Target, a carrier domain-containing protein from Actinomycetes: MTTKHLTQRQVRTWMVRRVAELLKVAPEAVSPQAVFGELGLSSLQAVQLAAELEEFTGRQISATVVYEYPTIEEAAAYAAGA
Binder, the starting nanobody: QVQLQESGGGLVQAGGSLRLSCATSTHLSSILLLAWFRQAPGKEREFVAVLLVRRGRTDYANSVKNRFTISRDNAKNTVYLQMNSLKPEDTAVYYCAALMVRPSGKGSKNLFNWGQGTQVTVSS

Modelled complex:
Amino acid sequence: MTTKHLTQRQVRTWMVRRVAELLKVAPEAVSPQAVFGELGLSSLQAVQLAAELEEFTGRQISATVVYEYPTIEEAAAYAAGA
Amino acid sequence: QVQLQESGGGLVQAGGSLRLSCATSTHLSSILLLAWFRQAPGKEREFVAVLLVRRGRTDYANSVKNRFTISRDNAKNTVYLQMNSLKPEDTAVYYCAALMVRPSGKGSKNLFNWGQGTQVTVSS
Repeated sequence: MTTKHLTQRQVRTWMVRRVAELLKVAPEAVSPQAVFGELGLSSLQAVQLAAELEEFTGRQISATVVYEYPTIEEAAAYAAGA
Repeated sequence: QVQLQESGGGLVQAGGSLRLSCATSTHLSSILLLAWFRQAPGKEREFVAVLLVRRGRTDYANSVKNRFTISRDNAKNTVYLQMNSLKPEDTAVYYCAALMVRPSGKGSKNLFNWGQGTQVTVSS
């Protein structure tokens, strides 16, 4: 898997869309500053999101990323290498 | 649709080992990821380990790293969790869950399928 050179903003945008799809809400309802649990993401959805984030970025992403970096903004910074 | 059956749980003394099995009703290539979770009494279900089937990569919760190992037997459609150096805090019901390859189109979704769980009890 080739590592992609994605900015934090690119990863954030992707994560907002993906979380919105998982929760079946509009992307505007997904704040990048909200804690994943407040958004209603289940532990199963969190593991799924981590796996998909790894595929999107090409970086190795811990399956526990949403617990270590509990907002989209923080997880996106981590996944982008910031 | 996909059926998952955990087995291999039991009672073991601290420091001991167990191997859990998650037998699937389908070929493992049909599974995008297979994860192990556990739930201790009075606690929420927590992530233990995951196999990313397409990538062949495994990942683990920090609390079990270097003690637990996922392996697989494609011929038996089974994924294993080898648990070594067990501690009393590993006591829980262990569940496997699978996310299937390929939702088709807008009207289909990947769904996690759960097994029924297997009890692991680690005595001090």

Residues are numbered sequentially along each chain as shown, so the nanobody numbers need not match standard antibody schemes. Carrier domains typically ferry chemical intermediates between enzymes on a flexible prosthetic arm.

The site on the target combines two kinds of surface. One is a greasy helical patch built around Leu44, Val47 and Ala51, with the polar Gln48 among them. The other is strongly acidic, with Glu52, Glu54 and Glu55 close together and Glu21 nearby; Arg18 is a positive exception. A loop running from Gln60 to Thr64 borders the site and offers backbone groups for hydrogen bonding.

The starting nanobody meets both surfaces. Its framework residues Phe37, Phe47 and Trp114 and its CDR3 residues Leu99 and Phe112 cover the greasy patch. In CDR2, Arg54, Arg55 and Arg57 face the target's glutamates, while Asp59 hydrogen-bonds to the backbone of the target's Ala63. All of this is computed: the structures and the outcomes below come from a model's judgement of the interface, not from a laboratory measurement, and whether any of these designs really binds is unknown. Each round tries one substitution on the best design so far, the baseline.

The first round tries Phe112Trp, in CDR3. After Phe112Trp, the predicted affinity for the target is about the same, so the starting design remains the baseline. Phe112 packs against the target's Leu44 and Gln48. Trp112 keeps both contacts and adds a hydrogen bond to Gln48. One large aromatic replaces another, which probably explains why so little changes; the extra hydrogen bond brings no clear predicted gain.

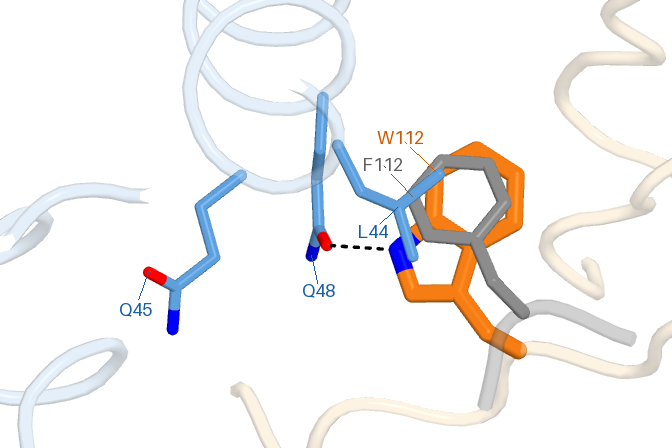
Close-up of Phe112Trp, with the old side chain in gray, the new one in orange, and the target's Leu44, Gln45 and Gln48 in blue. Each close-up shows one of several predicted models, with close polar atoms joined by dashes; the text goes by what most predictions agree on, which may be fewer bonds.

Next comes Leu33Val, in CDR1. Grafting Leu33Val onto the baseline is predicted to loosen its grip on the target, and the baseline stays. Leu33 makes only light contact with the target's Val47, Gln48 and Ala51, and Val33 is not placed reliably by the model. Valine is the shorter side chain, so it may reach this greasy surface less well.

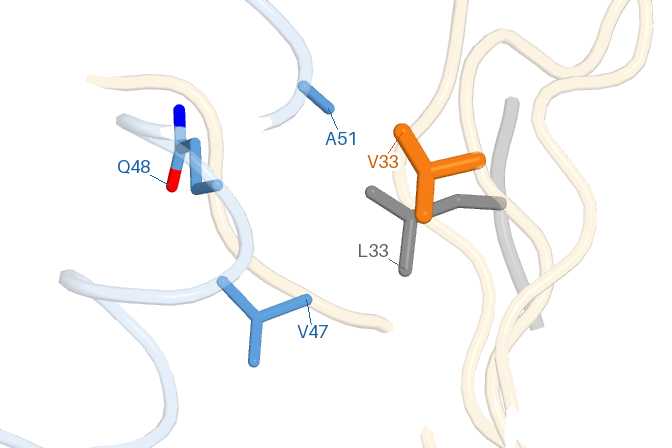
Close-up of Leu33Val, with the target's Val47, Gln48 and Ala51.

The third round moves to CDR2 with Asp59Trp. Asp59Trp, compared with the baseline, is predicted to reduce affinity for the target, and it is not carried forward. The side chain of Asp59 hydrogen-bonds to the backbone of the target's Ala63. Trp59 has no dependable modelled position, and that bond is gone. A bulky aromatic is a poor stand-in for a small, charged hydrogen-bonding group, which is a likely reason for the loss.

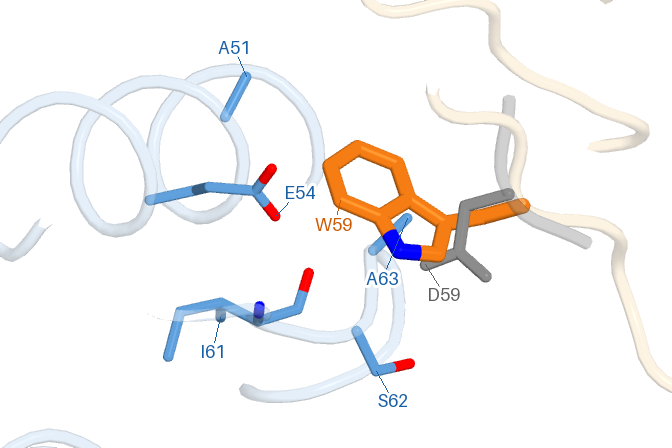
Close-up of Asp59Trp, with the target's Ala51, Glu54, Ile61, Ser62 and Ala63.

Arg54Lys, also in CDR2, swaps one positive side chain for another. After Arg54Lys, the predicted affinity for the target is about the same, and the baseline is unchanged. Arg54 forms a salt bridge with the target's Glu55, whereas Lys54 holds no steady contact. The salt bridge therefore seems to contribute little to the prediction, perhaps because the positive charge itself is retained.

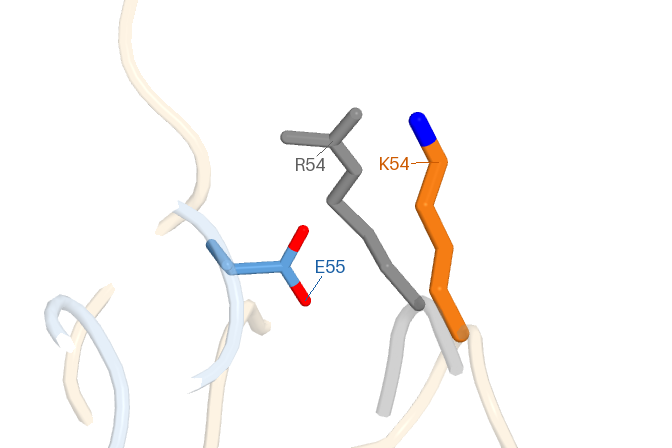
Close-up of Arg54Lys, with the target's Glu55.

In the next round, CDR3 receives Leu99Ile. Grafting Leu99Ile onto the baseline is predicted to improve its grip on the target by a large margin, and this design becomes the new baseline. Leu99 packs on the target's Gln48; Ile99 packs on Gln48 and Leu44. Elsewhere, the binder's Leu33 now packs firmly on Val47 and Gln48, and its Val50 packs on Val47. Leucine and isoleucine are equally greasy but differently shaped, so a better fit against the patch is a reasonable inference.

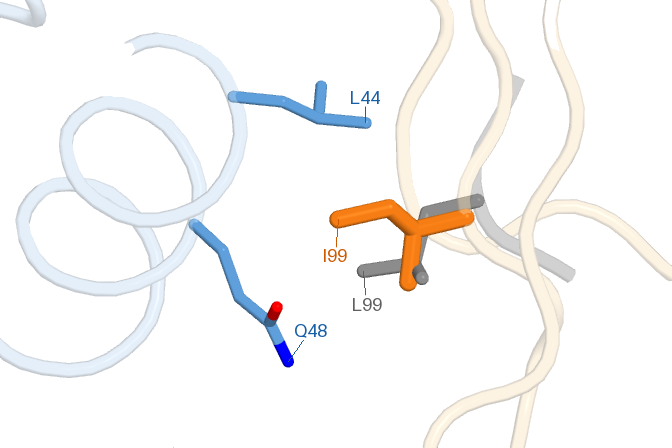
Close-up of Leu99Ile, with the target's Leu44 and Gln48.

Leu33Val now returns on the new baseline, where Leu33 is better engaged than before. Leu33Val, compared with the baseline, is predicted to roughly preserve affinity for the target, so Leu33 stays. The leucine's packing on the target's Val47 and Gln48 gives way to a light touch on Val47 and Ala51. The contacts do not explain why losing firmer packing costs so little here when the same substitution looked worse in its earlier setting.

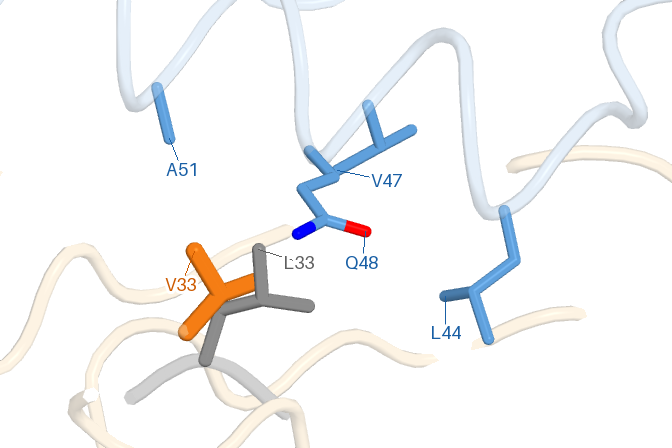
Close-up of Leu33Val on the new baseline, with the target's Leu44, Val47, Gln48 and Ala51.

The seventh round tries a different aromatic at position 59, Asp59Tyr. After Asp59Tyr, the predicted affinity for the target is far lower, and the baseline holds. Asp59 hydrogen-bonds to the backbone of the target's Ala63 and also packs against that residue. Tyr59 cannot be placed with confidence, and both contacts vanish. Tyrosine has a polar hydroxyl, but it is much larger than aspartate and lacks its charge, so it probably cannot fill the same role.

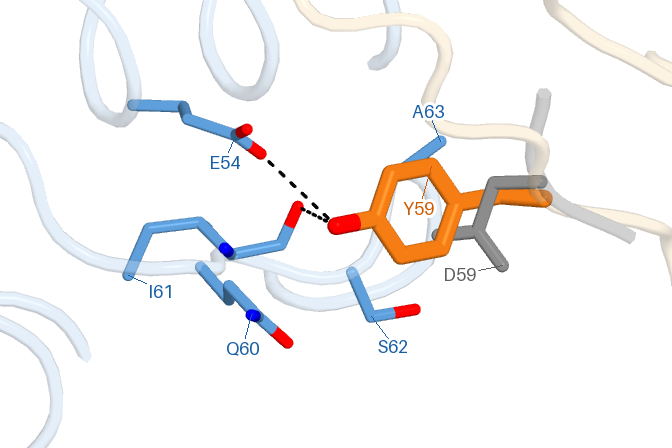
Close-up of Asp59Tyr, with the target's Glu54, Gln60, Ile61, Ser62 and Ala63.

Two positions away in CDR2, the substitution is Arg57Tyr. Grafting Arg57Tyr onto the baseline is predicted to loosen its grip on the target severely, so Arg57 remains. This arginine does several jobs at once: it forms a salt bridge with the target's Glu54, packs on Glu54 and Gln60, and hydrogen-bonds to the backbone of Ile61. Tyr57 has no trustworthy modelled position. Losing the positive charge beside a glutamate is a likely part of the cost.

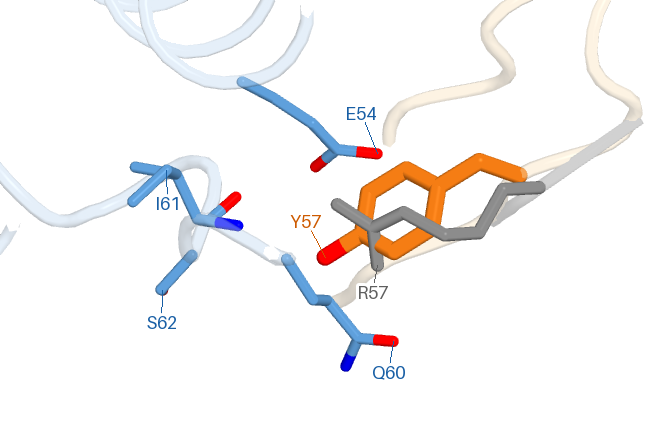
Close-up of Arg57Tyr, laid onto the earlier design's pose, with the target's Glu54, Gln60, Ile61 and Ser62.

Back in CDR3, position 112 is changed again, this time to a polar residue: Phe112Gln. Phe112Gln, compared with the baseline, is predicted to enhance affinity for the target, and it is carried forward as the new baseline. In the current baseline Phe112 packs on the target's Leu44, and Gln112 does the same. The listed contacts are thus alike and do not explain the gain. At most, they show that an aromatic ring is not needed to cover Leu44 from here.

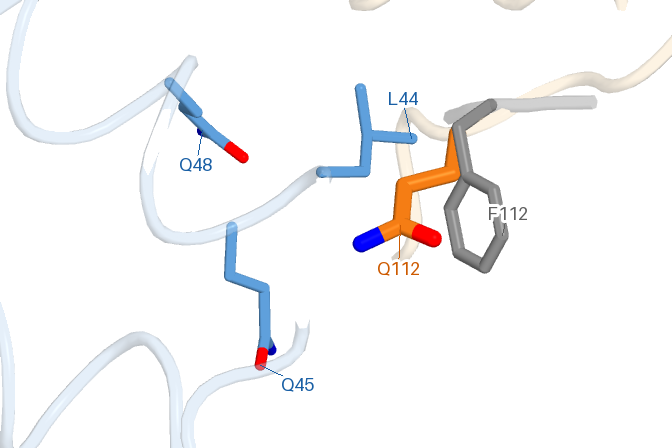
Close-up of Phe112Gln, with the target's Leu44, Gln45 and Gln48.

Attention turns to CDR1 with Leu32Arg. After Leu32Arg, the predicted affinity for the target is about the same, and the baseline stays. Leu32 only grazes the target's Glu52. Arg32 packs on Glu52 and forms salt bridges with Glu52 and Glu55, but it also lies near the target's positive Arg18, and the binder's Arg55 loses its packing on Glu54. The new attractions may be offset by that repulsion and the lost packing.

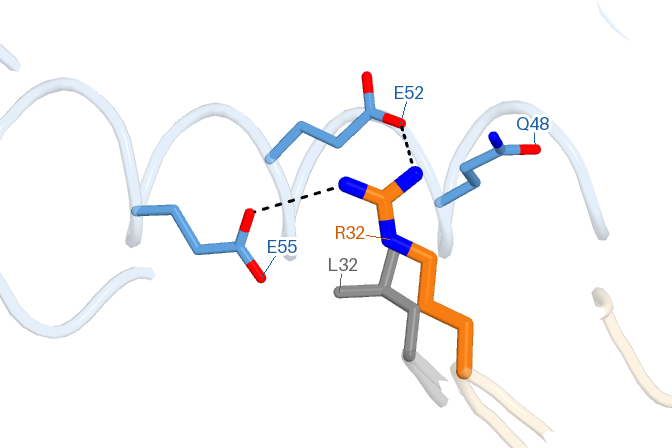
Close-up of Leu32Arg, with the target's Gln48, Glu52 and Glu55.

Arg55Tyr tests another of the CDR2 arginines. Grafting Arg55Tyr onto the baseline is predicted to loosen its grip on the target by a wide margin, and it is set aside. Arg55 packs on the target's Met1, Glu54 and Glu55 and forms a salt bridge with Glu54. Tyr55 keeps only the packing on Met1. Tyrosine carries no positive charge to answer the glutamates, which fits the drop.

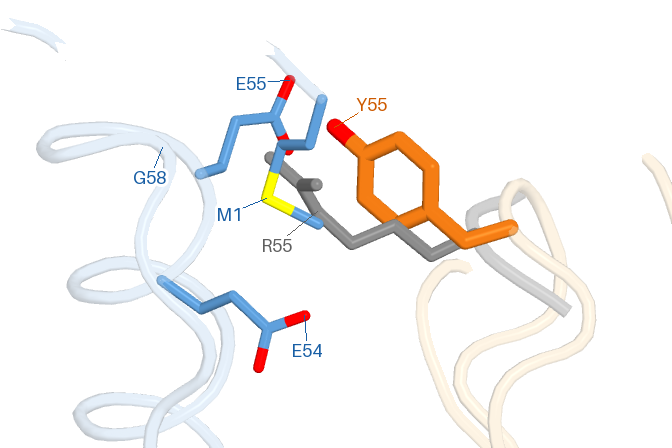
Close-up of Arg55Tyr, with the target's Met1, Glu54, Glu55 and Gly58.

Position 32 is revisited with an aromatic, Leu32Tyr. Leu32Tyr, compared with the baseline, is predicted to enhance affinity for the target, and it becomes the new baseline. Where Leu32 merely grazes Glu52, Tyr32 packs on the target's Ala51, Glu52 and Glu55 and hydrogen-bonds to Glu55 and to the backbone of Ala51. The binder's Ser108 also gains hydrogen bonds to Arg18 and Glu52, although Arg55 no longer packs on Glu54. Tyrosine offers both a broad ring and a polar hydroxyl, which plausibly suits this mixed surface.

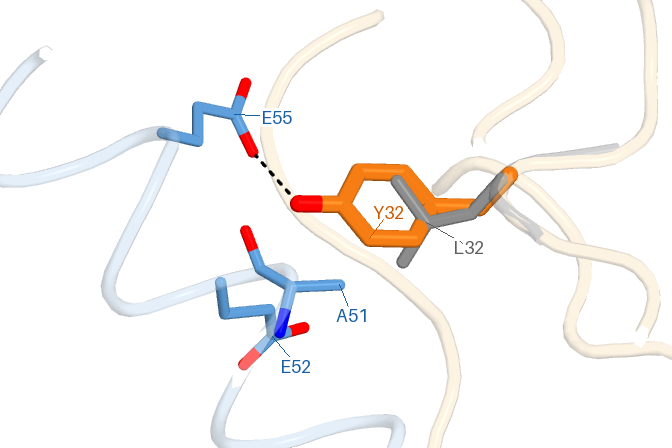
Close-up of Leu32Tyr, with the target's Ala51, Glu52 and Glu55.

With tyrosine now in place, the following round tries Tyr32Lys. After Tyr32Lys, the predicted affinity for the target is lower, so Tyr32 is kept. Lys32 packs on the target's Glu52 and forms a salt bridge with it, but the contacts with Ala51 and Glu55 disappear. In CDR3, Arg102 loses its salt bridge with the target's Glu21, and Ser108 loses its backbone hydrogen bond to Arg18. One added charge pair apparently does not make up for the tyrosine's wider set of contacts.

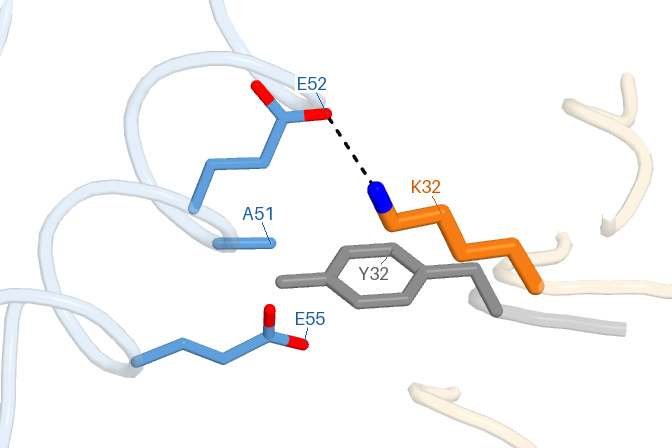
Close-up of Tyr32Lys, with the target's Ala51, Glu52 and Glu55.

Leu52Tyr brings an aromatic to a greasy position in CDR2. Grafting Leu52Tyr onto the baseline is predicted to leave its grip on the target about unchanged, and the baseline stands. Leu52 packs on the target's Ala51, and so does Tyr52. Nearby, the binder's Arg55 gains a hydrogen bond to the backbone of Ala51 but loses its packing on Met1. Both side chains can cover a small greasy residue, which may be why the swap is tolerated.

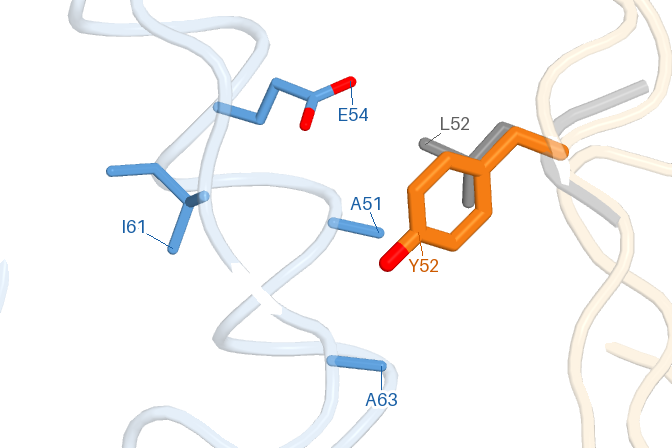
Close-up of Leu52Tyr, with the target's Ala51, Glu54, Ile61 and Ala63.

The same position then receives an acid, Leu52Glu. Leu52Glu, compared with the baseline, is predicted to reduce affinity for the target greatly, and it goes no further. The packing on Ala51 is lost, and Glu52 of the binder sits close to the target's Glu54, which has the same charge. Tyr32 also loses its packing on the target's Glu52 and its hydrogen bond to Glu55. Negative against negative is the simplest explanation.

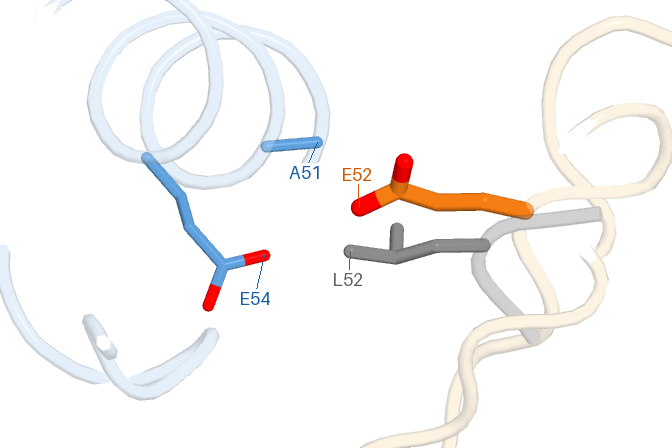
Close-up of Leu52Glu, with the target's Ala51 and Glu54.

Arg57Tyr is tried again, now with Tyr32 and Gln112 present. After Arg57Tyr, the predicted affinity for the target is again far lower, and the baseline is kept. Of Arg57's contacts, Tyr57 retains only the packing on the target's Glu54; the salt bridge, the packing on Gln60 and the hydrogen bond to the backbone of Ile61 are gone. In CDR3, Arg102 loses its salt bridge with Glu21, and Ser108 loses hydrogen bonds to Arg18 and Gln48. As before, the missing positive charge is a likely factor.

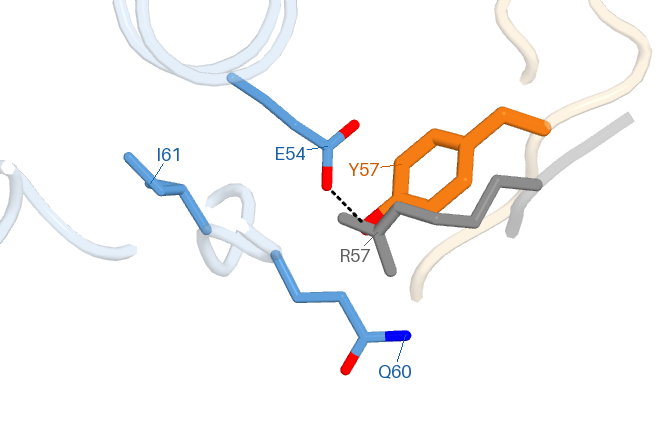
Close-up of Arg57Tyr on the later baseline, with the target's Glu54, Gln60 and Ile61.

Arg57His puts a smaller ring at the same place. Grafting Arg57His onto the baseline is predicted to loosen its grip on the target, and Arg57 stays. His57 makes a hydrogen bond to the target's Glu54, but the salt bridge, the packing and the bond to the Ile61 backbone are lost. Histidine is shorter than arginine and often uncharged, so it probably replaces only part of what arginine does.

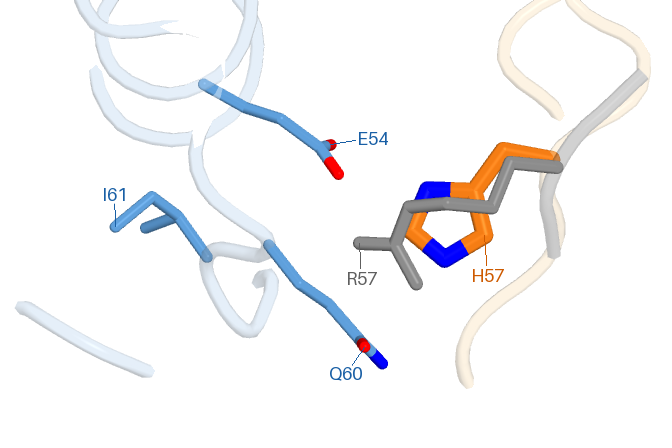
Close-up of Arg57His, with the target's Glu54, Gln60 and Ile61.

Arg57Asn tries a small, neutral, polar side chain. Arg57Asn, compared with the baseline, is predicted to reduce affinity for the target greatly, and the baseline is retained. Asn57 makes only faint contact with the target's Glu54, with none of the arginine's other interactions. The binder's Asp59 gains a hydrogen bond to Ser62, but that evidently does not compensate. Asparagine is both shorter than arginine and uncharged, which fits the result.

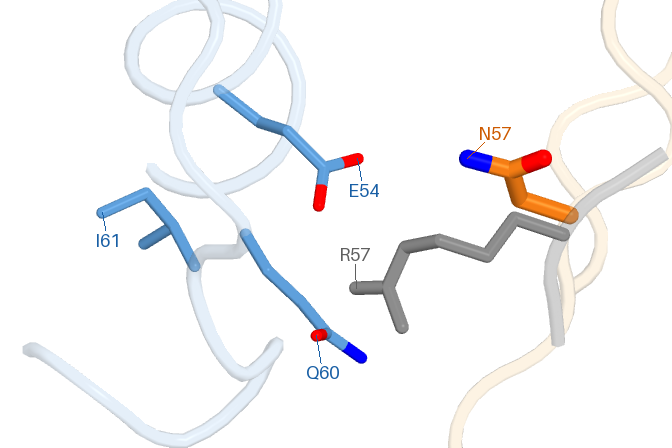
Close-up of Arg57Asn, with the target's Glu54, Gln60 and Ile61.

The best design overall is therefore the baseline carrying Leu99Ile, Phe112Gln and Leu32Tyr, predicted to bind far better than the starting nanobody: QVQLQESGGGLVQAGGSLRLSCATSTHLSSIYLLAWFRQAPGKEREFVAVLLVRRGRTDYANSVKNRFTISRDNAKNTVYLQMNSLKPEDTAVYYCAAIMVRPSGKGSKNLQNWGQGTQVTVSS

Its modelled interface is confident. Besides the contacts already met, Gln112 hydrogen-bonds to the target's Ser42, and Asn110 hydrogen-bonds to Arg18 and to the backbone of Glu21.

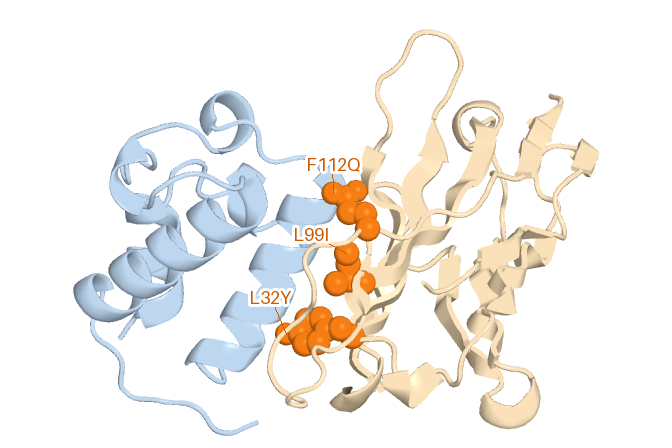
The whole final complex, with the target in pale blue, the binder in pale orange, and the side chains that differ from the start as orange spheres.

What, then, do the predictions favor against this target? Above all, they favor long, positive side chains facing the acidic patch. Arg57 is the clearest case: tyrosine, histidine and asparagine all fare worse there, and none reproduces its combined contacts with Glu54, Gln60 and the Ile61 backbone. Arg55 also looks important, though only tyrosine was tried in its place. Positive charge is not a universal remedy, however. Arg54 can become lysine at no clear cost, even without a steady contact, and at position 32 arginine only matches leucine, while lysine falls short of tyrosine.

Position 32 favors tyrosine, which can pack and hydrogen-bond where the greasy helix meets the glutamates. Position 59 favors a small acid able to reach the Ala63 backbone; both bulky aromatics tried there do worse.

Against the greasy patch, shape seems to matter as well as greasiness. Isoleucine is strongly preferred to leucine at position 99. Position 52 accepts leucine or tyrosine but not glutamate, which brings a negative charge towards Glu54. At position 33 leucine is the safer choice, since valine looks worse in one setting and neutral in another. Position 112 tolerates tryptophan in place of phenylalanine and favors glutamine, but those two were tested on different baselines, and the reason for glutamine's gain remains open.

The things to avoid are negative charge beside the target's glutamates, neutral replacements for Arg55 or Arg57, and large rings at position 59.